# Designing a minibinder for transcription elongation factor GreAB

The target is transcription elongation factor GreAB from Pseudoalteromonas phenolica.

Target sequence: MNKQHFIEHLKFALETKLQEAKQAANSARVDATHEQSAAETQYDSLSIESAYLAHGQSERVDDAYRAIKAFDEIYSLNSTETITVGSLLCCENDNERCFWYFIGPAEGGLKLVVKNTPIWVITPSSPLGQLLLNKSLDEAFEWRINSELTEFVITKIL

Starting binder, 67 residues: SPFLEFYAAEFYELKEQGEHFITQADPEASREFEDFVAEAERLIAAGDVRKLRELLERFRAFVKRFV

This is the structural model for those sequences.
């Protein structure tokens, strides 16, 4: 796994999310305007749902833009000895299955696929983020898989 | 209904974002996740836009706790 290559994919994914959010917000505003024109008052159920939809989509655009700015501030961080915000890391379990994570300031749950390898963004405030922060290469930890505690080892920090 | 389609799309996006992490959480969190999914799918099938929107507000907050 090449960290700079991953960062390029991440930047593209974040920009794609922003553009998709903008398109969705525009479509919601167009649909809201059309539905309100058909309604007699803004207090009927169609008018109310249109307002909620338009507002929610606008918030998604703001969140996507803020995420891009937050990630821009952390791409220069480079710690390979301990896991910090900005770390790209691999954990291996007893079945030698490798799980790739990136500790990001936002967009927890975002999944990328780079050269057929899935990589998940997690935030430092998430349970797994809290568990991984400040751990070192070759450190073991326990994490739950399908309701069962499983041992993992940190095998790469990039 | 464009509202239903929009909210259903958001539901499945949130489900994908959370599934890997929440199934790793304790059994109670996994059960709560499954309850959200079952109720959301019921509301989508019923076409209940308002209840689906309200469920999504809670589901979004729930997923965010794990990611």
């Amino acid at each position: 796994m090449n960290k700079q290559h991953f960062i390029e994919h991440l930047k593209f994914a974040l920009e794609t999310k922003l553009q998709e959010a903008k398109q969705a917000a525009n479509s919601a505003r167009v649909d809201a305007t059309h539905e309100q024109s058909a309604a007699e008052t803004q207090y009927d159920s169609l008018s109310i749902e249109s307002a909620y939809l338009a507002h929610g989509q606008s918030e998604r655009v703001d969140d996507a833009y803020r995420a891009i700015k937050a990630f821009d501030e952390i791409y220069s961080l480079n710690s390979t000895e301990t896991i910090t915000v900005g770390s790209l890391l691999c954990c291996e379990n007893d079945n030698e299955r490798c799980f790739w994570y990136f500790i990001g300031p936002a967009e927890g749950g975002l999944k990328l696929v780079v050269k057929n390898t899935p990589i998940w963004v997690i935030t430092p405030s998430s349970p797994l983020g809290q568990l991984l922060l400040n751990k070192s290469l070759d450190e073991a930890f326990e994490w739950r898989i399908n309701s069962e505690l499983t041992e993992f080892v940190i095998t790469k920090i990039l | 209904s464009p509202f239903l389609e929009f909210y259903a799309a958001e539901f499945y996006e949130l489900k994908e974002q959370g599934e890997h992490f929440i199934t790793q959480a304790d059994p109670e969190a996994s059960r709560e996740f499954e309850d959200f999914v079952a109720e959301a799918e019921r509301l989508i099938a019923a076409g209940d836009v308002r209840k689906l929107r309200e469920l999504l507000e809670r589901f979004r907050a729930f997923v965010k706790r794990f990611v």

All structures and binding effects here are computed predictions, not experimental measurements.

## The helical face and the aromatic patch

Q: The starting binder is our reference, the design to beat. We replace Y to R at position 7, A to S at 25 and R to L at 53. Y7 rests on the target's L53, A25 grazes its R144, and R53 pairs with its E49 and touches its Y52. What is the impact on binding?

A: Negligible, most likely. The binder shifts, and R7 hydrogen-bonds to the target's A24 backbone but nears its like-charged R60. The new leucine meets the target's L53 and gives up the salt bridge, so gains and losses may cancel.

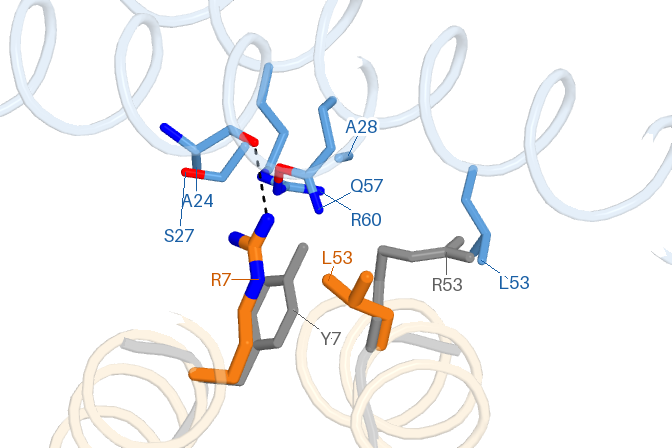
Y to R at 7 and R to L at 53 near target A24, L53 and R60, with the old binder laid onto the new pose (old side chains gray, new orange, target blue). Throughout, dashed lines are the polar contacts of just the one model drawn; the text goes by what most predictions agree on, which may be fewer bonds.

Q: We try F to Y at position 21, D to N at 26 and F to V at 66. F21 nestles among the target's Y101, W120, I122 and L128, while the other two hardly reach the target. Is this design tighter or looser?

A: Far looser, by prediction. Y21 hydrogen-bonds to the target's V121 backbone but leaves its Y101 and L128. A hydroxyl may suit this greasy patch poorly, though the other replacements could share the blame.

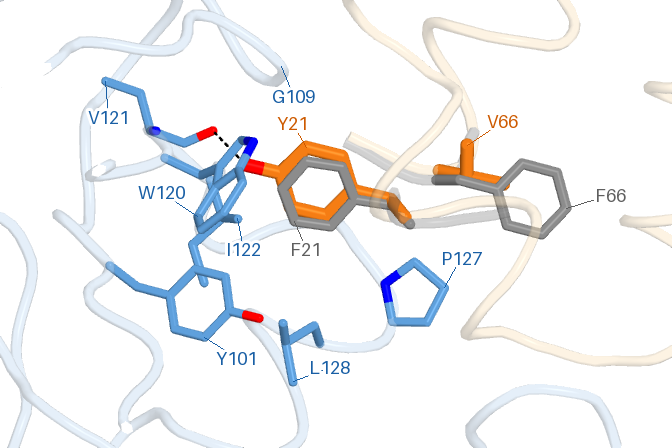
F to Y at 21 and F to V at 66, with target Y101, W120, V121, I122 and P127.

Q: F6, in the first helix, lies against the target's A24, A28 and L53, and D26 skims its R144. With F to V at position 6 and D to Q at 26, does the design bind less well?

A: No, it is expected to bind about as well. V6 keeps only the target's L53, suggesting that the ring's extra reach matters little here.

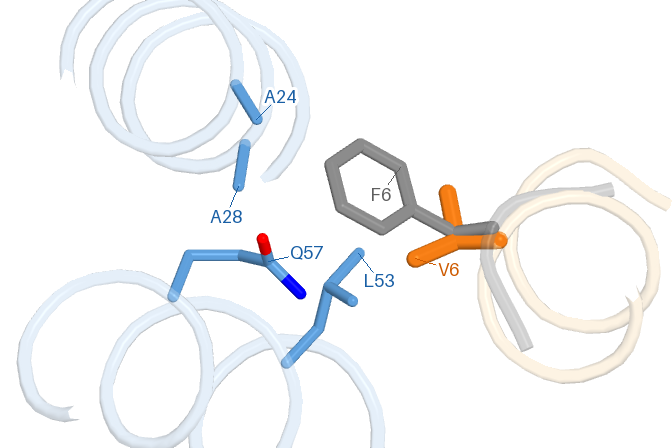
F to V at 6, with target A24, A28 and L53.

## The loop beside the target's W143

Q: A25, in the binder's loop, grazes the target's R144, and R50, in the third helix, grazes its E49. Does A to H at position 25 with R to V at 50 raise, lower or preserve binding?

A: It raises predicted binding, and this design becomes the reference. H25 lies against the target's W143 and hydrogen-bonds to it and to the R144 backbone, plausibly because histidine offers both a flat ring and polar nitrogens. V50 settles against the target's E49, and the binder's E16 gains contacts with its K111 and W120. Neither replacement can claim sole credit.

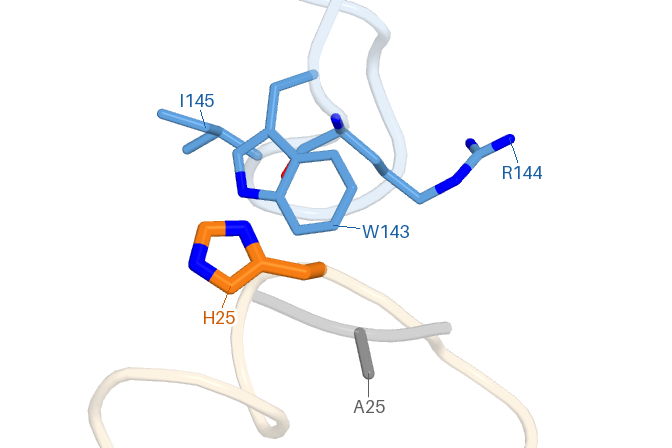
A to H at 25, with target W143, R144 and I145.

Q: H25 now holds the target's W143, P27 touches its R144, and V50 its E49. How do H to A at position 25, P to S at 27 and V to N at 50 affect the thermodynamic favourability of binding?

A: It goes down in the model. All three new residues make only glancing contact, and the loop's hydrogen bonds to the target's W143, R144 and N146 disappear. The looser loop is a likely contributor.

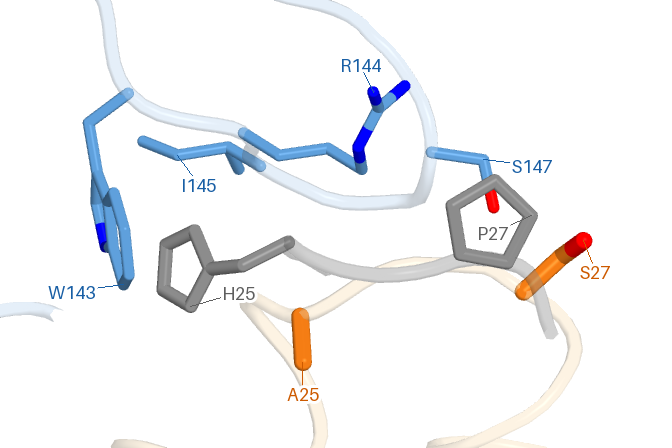
H to A at 25 and P to S at 27, with target W143, R144 and S147.

## The first helix and the two ends of the chain

Q: The binder's P2 has no lasting contact with the target. Is binding lower or higher after P to Y at position 2?

A: Neither; the prediction is essentially unchanged. Y2 reaches the target's D31 and L53, but added contact at this edge apparently earns little alone.

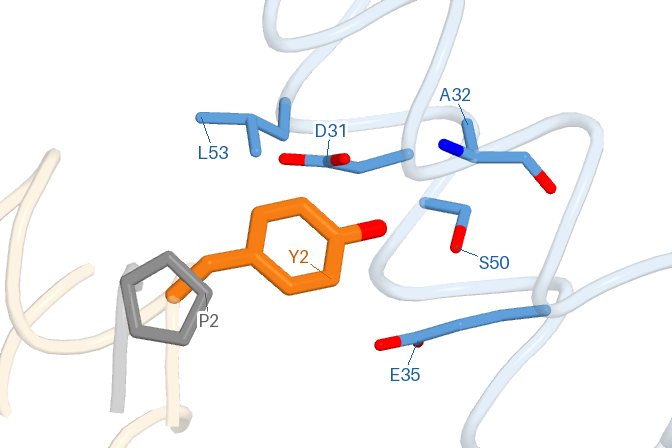
P to Y at 2, with target D31 and L53.

Q: In the reference, F6 touches the target's L53 and Q57, and F21 its Y101, W120 and I122. How would you describe the impact of F to Y at position 6 with F to I at 21?

A: Probably negligible. Y6 hydrogen-bonds to the target's D31 and the backbone of S27 and A28, while I21 keeps only I122. Either a gain offsets a loss, or both replacements are tolerated.

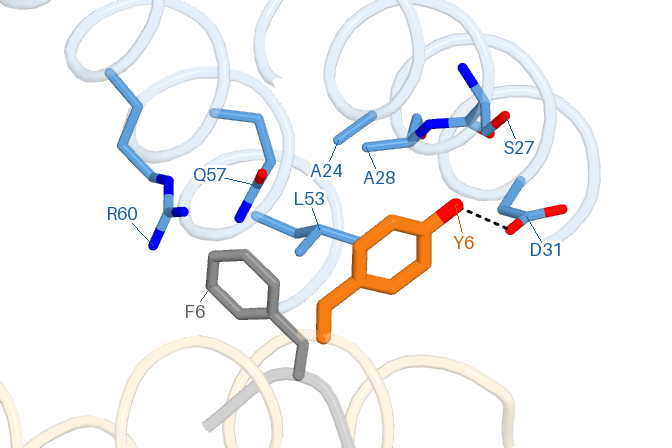
F to Y at 6, with target S27, A28, D31, L53 and Q57.

Q: Take Y to E at position 7, Q to S at 24 and V to K at 67. Y7 brushes the target's E49, Y52 and L53, and Q24 bonds backbone to backbone with its N146. The terminal V67 sits on the target's G108 and G109 and bonds to its T123. Tighter or looser?

A: Much looser, the model predicts. K67 keeps the terminal contacts, but S24 trades the target's N146 for R144, and E7 only skims its Q57. The binder's F6 and F21 also lose hydrophobic contacts, so the damage may be spread widely.

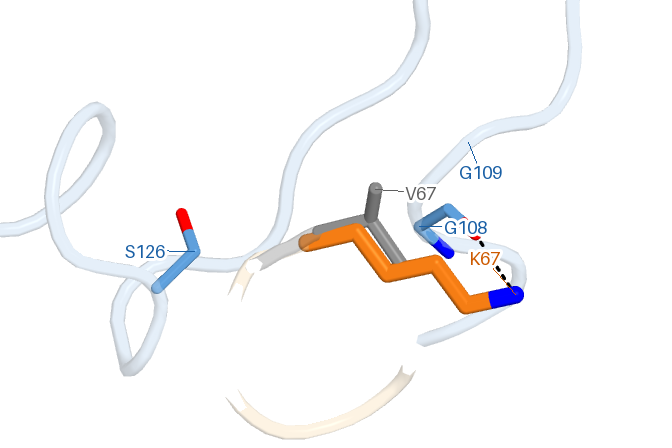
V to K at 67, with target G108, G109 and S126.

## The loop and the first helix together

Q: Q17 touches the target's G109, and H25 engages its W143 and R144. With Q to Y at position 17 and H to E at 25, does the design bind less well?

A: Yes, far less well by prediction. Y17 adds contact with the target's W120, but E25 loses W143 and sits near the target's E142. Charge repulsion and the missing ring are plausible causes, though Y17 may contribute.

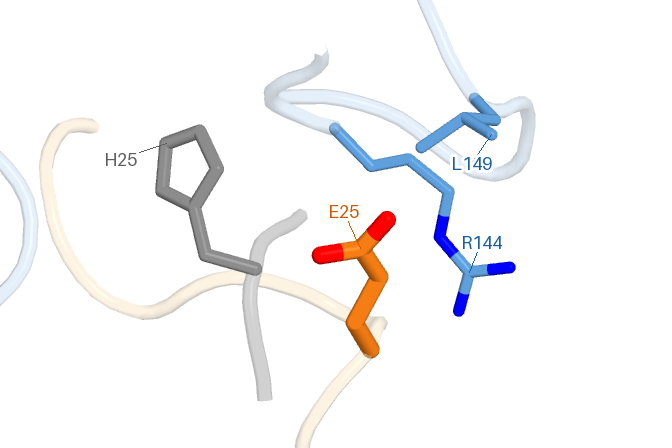
H to E at 25, with target R144 and L149 and the old binder laid onto the new pose.

Q: F6 rests on the target's L53 and Q57, and Q24 bonds to its N146 backbone. Does F to V at position 6 with Q to P at 24 raise, lower or preserve binding?

A: It roughly preserves computed binding. P24 lies along the target's R144 to S147, while V6 nearly loses touch with the target. The two effects may balance.

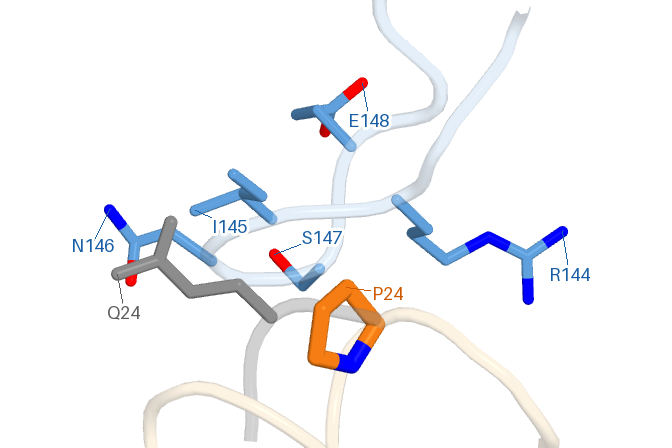
Q to P at 24, with target R144, I145, N146 and S147.

Q: Starting again from F6 against the target's L53 and Q57, how does F to Y at position 6 alone affect the favourability of binding?

A: It is predicted to be essentially unaffected. Y6 again hydrogen-bonds to the target's S27, A28 and D31, perhaps merely replacing bonds to water. This suggests that isoleucine at 21 was tolerated in its own right.

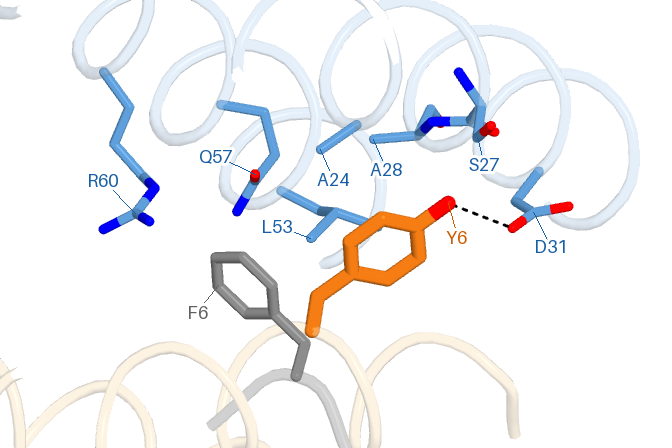
F to Y at 6, with target S27, A28, D31, L53 and Q57.

Q: Y7 lightly touches the target's helical face, and E10 forms a salt bridge with its R60. Is binding lower or higher after Y to H at position 7 and E to K at 10?

A: Much lower, as modelled. H7 makes no lasting contact, and K10 puts a positive charge beside the target's R60. Turning attraction into repulsion probably hurts, although its share is not isolated.

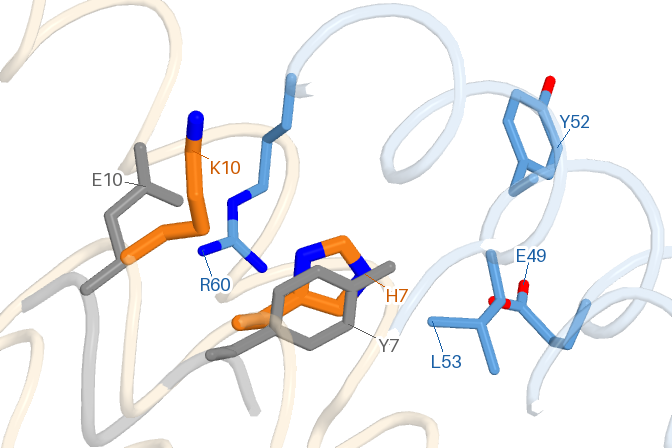
Y to H at 7 and E to K at 10, with target E49, Y52, L53 and R60.

Q: Consider F to L at position 3, E to L at 16 and Q to L at 24. F3 covers the target's E49, S50 and L53, E16 meets its K111 and W120, and Q24 bonds to its N146. What is the impact?

A: Negligible, most likely. L3 still covers the target's E49 and L53, L16 keeps W120, and L24 keeps the backbone bond. The lost salt bridge to the target's K111 seems dispensable in this combination.

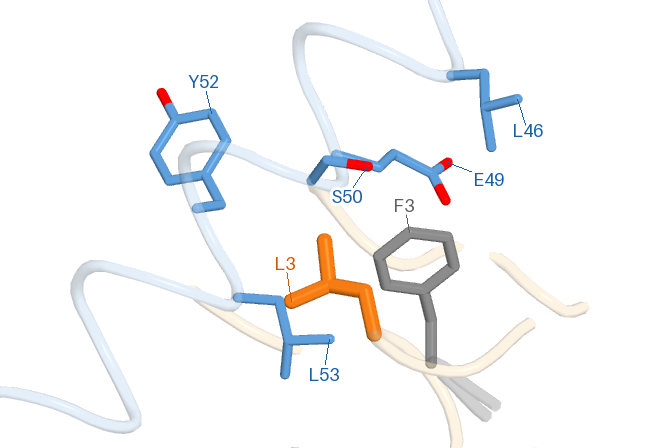
F to L at 3, with target E49, S50, Y52 and L53.

## The third helix and the helical face

Q: We try F to L at position 21, V to Y at 49 and R to I at 53. F21 contacts the target's Y101, W120 and I122, V49 grazes its E49, and R53 pairs with E49 and touches Y52. Tighter or looser than the reference?

A: Looser, by prediction. Y49 hydrogen-bonds to the target's E49, I53 loses the salt bridge, and L21 keeps only I122. Similar losses were tolerated earlier, so the contacts single out no cause.

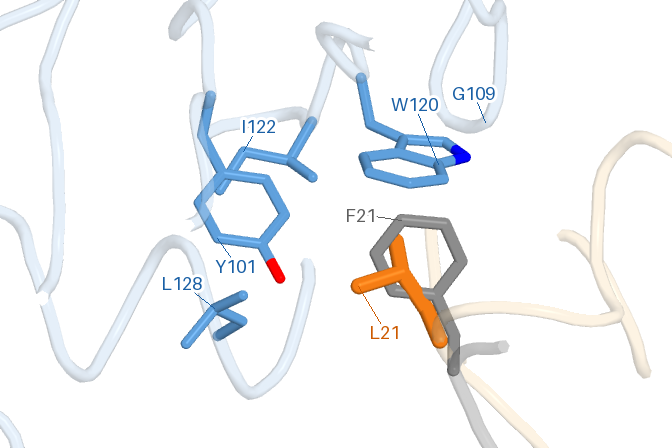
F to L at 21, with target Y101, W120 and I122.

Q: Y7 only brushes the target's E49, Y52 and L53. With Y to V at position 7 alone, does the design bind less well?

A: Yes, it is expected to. V7 just reaches the target's L53, and the binder's E16 loses its contacts. A long side chain here may help seat the helix, which would also fit arginine being tolerated.

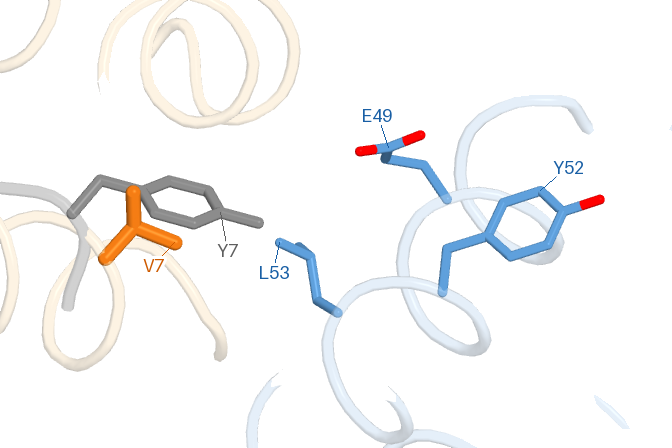
Y to V at 7, with target E49, Y52 and L53.

Q: E10 pairs with the target's R60, R53 with its E49, and F66 skims its S126 and P127. Do E to L at position 10, R to K at 53 and F to Q at 66 raise, lower or preserve binding?

A: They lower predicted binding sharply. Both salt bridges vanish, and K53 loses contact despite keeping its charge. Q66 still skims the target, but this is the second steep fall involving F66, so that ring may matter too.

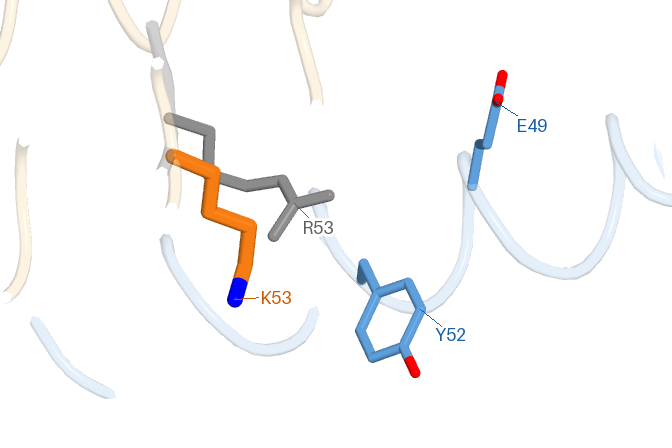
R to K at 53, with target E49 and Y52.

## The loop, the N-terminus and the aromatic patch

Q: Q24 bonds backbone to backbone with the target's N146. How does Q to P at position 24 alone affect the favourability of binding?

A: It goes up in the model, and this design becomes the reference. P24 keeps the same bond, so contacts do not explain the gain. Proline may stiffen the loop in its bound shape, a benefit that valine at 6 perhaps masked earlier.

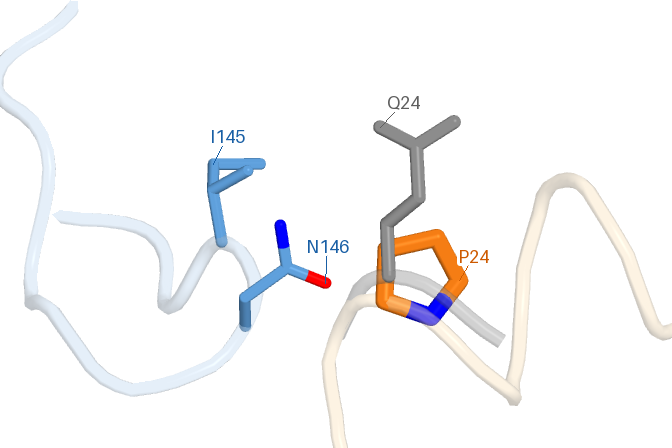
Q to P at 24, with target I145 and N146.

Q: P2 makes no lasting contact, F3 covers the target's L46, E49, S50 and L53, and H20 bonds to its Y101 and touches W120. Is binding lower or higher after P to Y at position 2, F to L at 3 and H to E at 20?

A: Higher, by prediction, giving a new reference. Y2 and L3 both meet the target's L53, while E20 keeps W120 without the hydrogen bond. The first two appeared in neutral designs, hinting at E20 or the combination, but neither explanation is isolated.

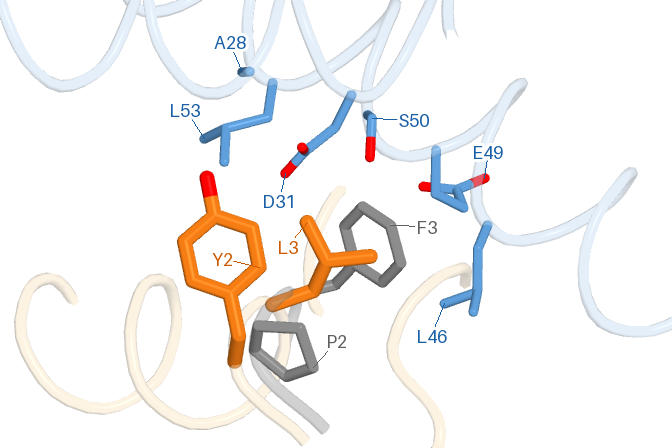
P to Y at 2 and F to L at 3, with target L46, E49, S50 and L53.

Q: F21 sits among the target's Y101, W120 and I122. What is the impact of F to M at position 21?

A: Strongly negative, most likely, so the reference stands. M21 leaves those residues for the target's L128. Flexible methionine probably fills the patch poorly, whereas the tolerated isoleucine at least held I122.

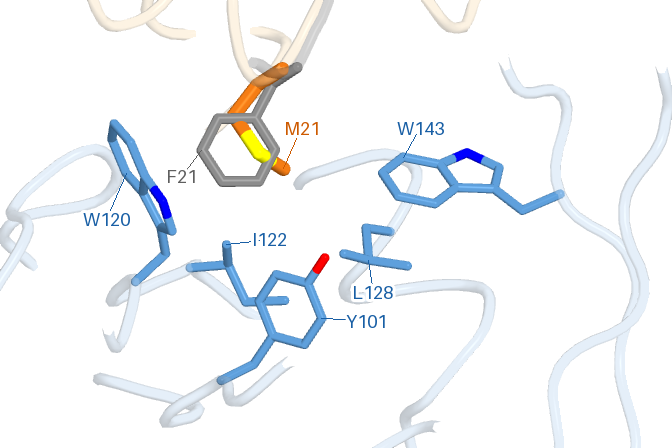
F to M at 21, with target Y101, W120, I122 and L128.

## What this target wants

The best design carries Y2, L3, E20, P24, H25 and V50. It is predicted to bind far better than the start, with a confidently modelled interface.

Final sequence: SYLLEFYAAEFYELKEQGEEFITPHDPEASREFEDFVAEAERLIAAGDVVKLRELLERFRAFVKRFV

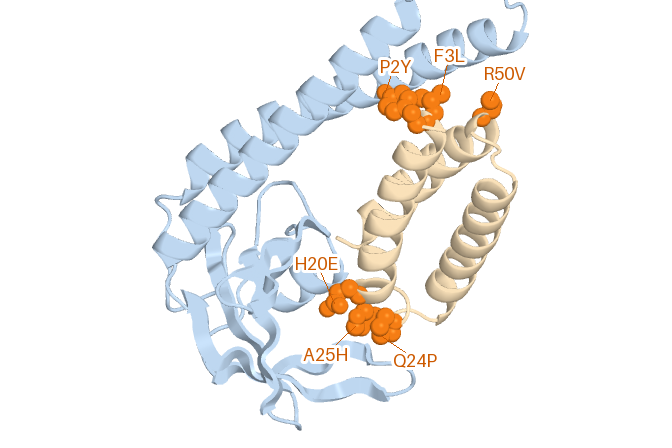
The final complex, with the target pale blue, the binder pale orange and side chains that differ from the start as orange spheres.

The predictions favor phenylalanine at binder position 21, against the target's Y101, W120 and I122, with E16 and E20 also meeting W120. In the loop they favor proline at 24, bonded to the target's N146 backbone, and histidine at 25, against its W143.

Around the target's L53 they favor hydrophobic side chains at binder positions 2, 3 and 6, with some freedom of size, and a long one such as tyrosine at 7. The binder's V50 and R53 meet the target's E49, and V67 bonds through its backbone to T123. E10 and F66 are worth keeping, since every design replacing either fares far worse, though always alongside other replacements.

The predictions argue against methionine at 21 and valine at 7. Less certainly, they disfavor tyrosine at 21, a negative charge at 25 and a positive charge at 10.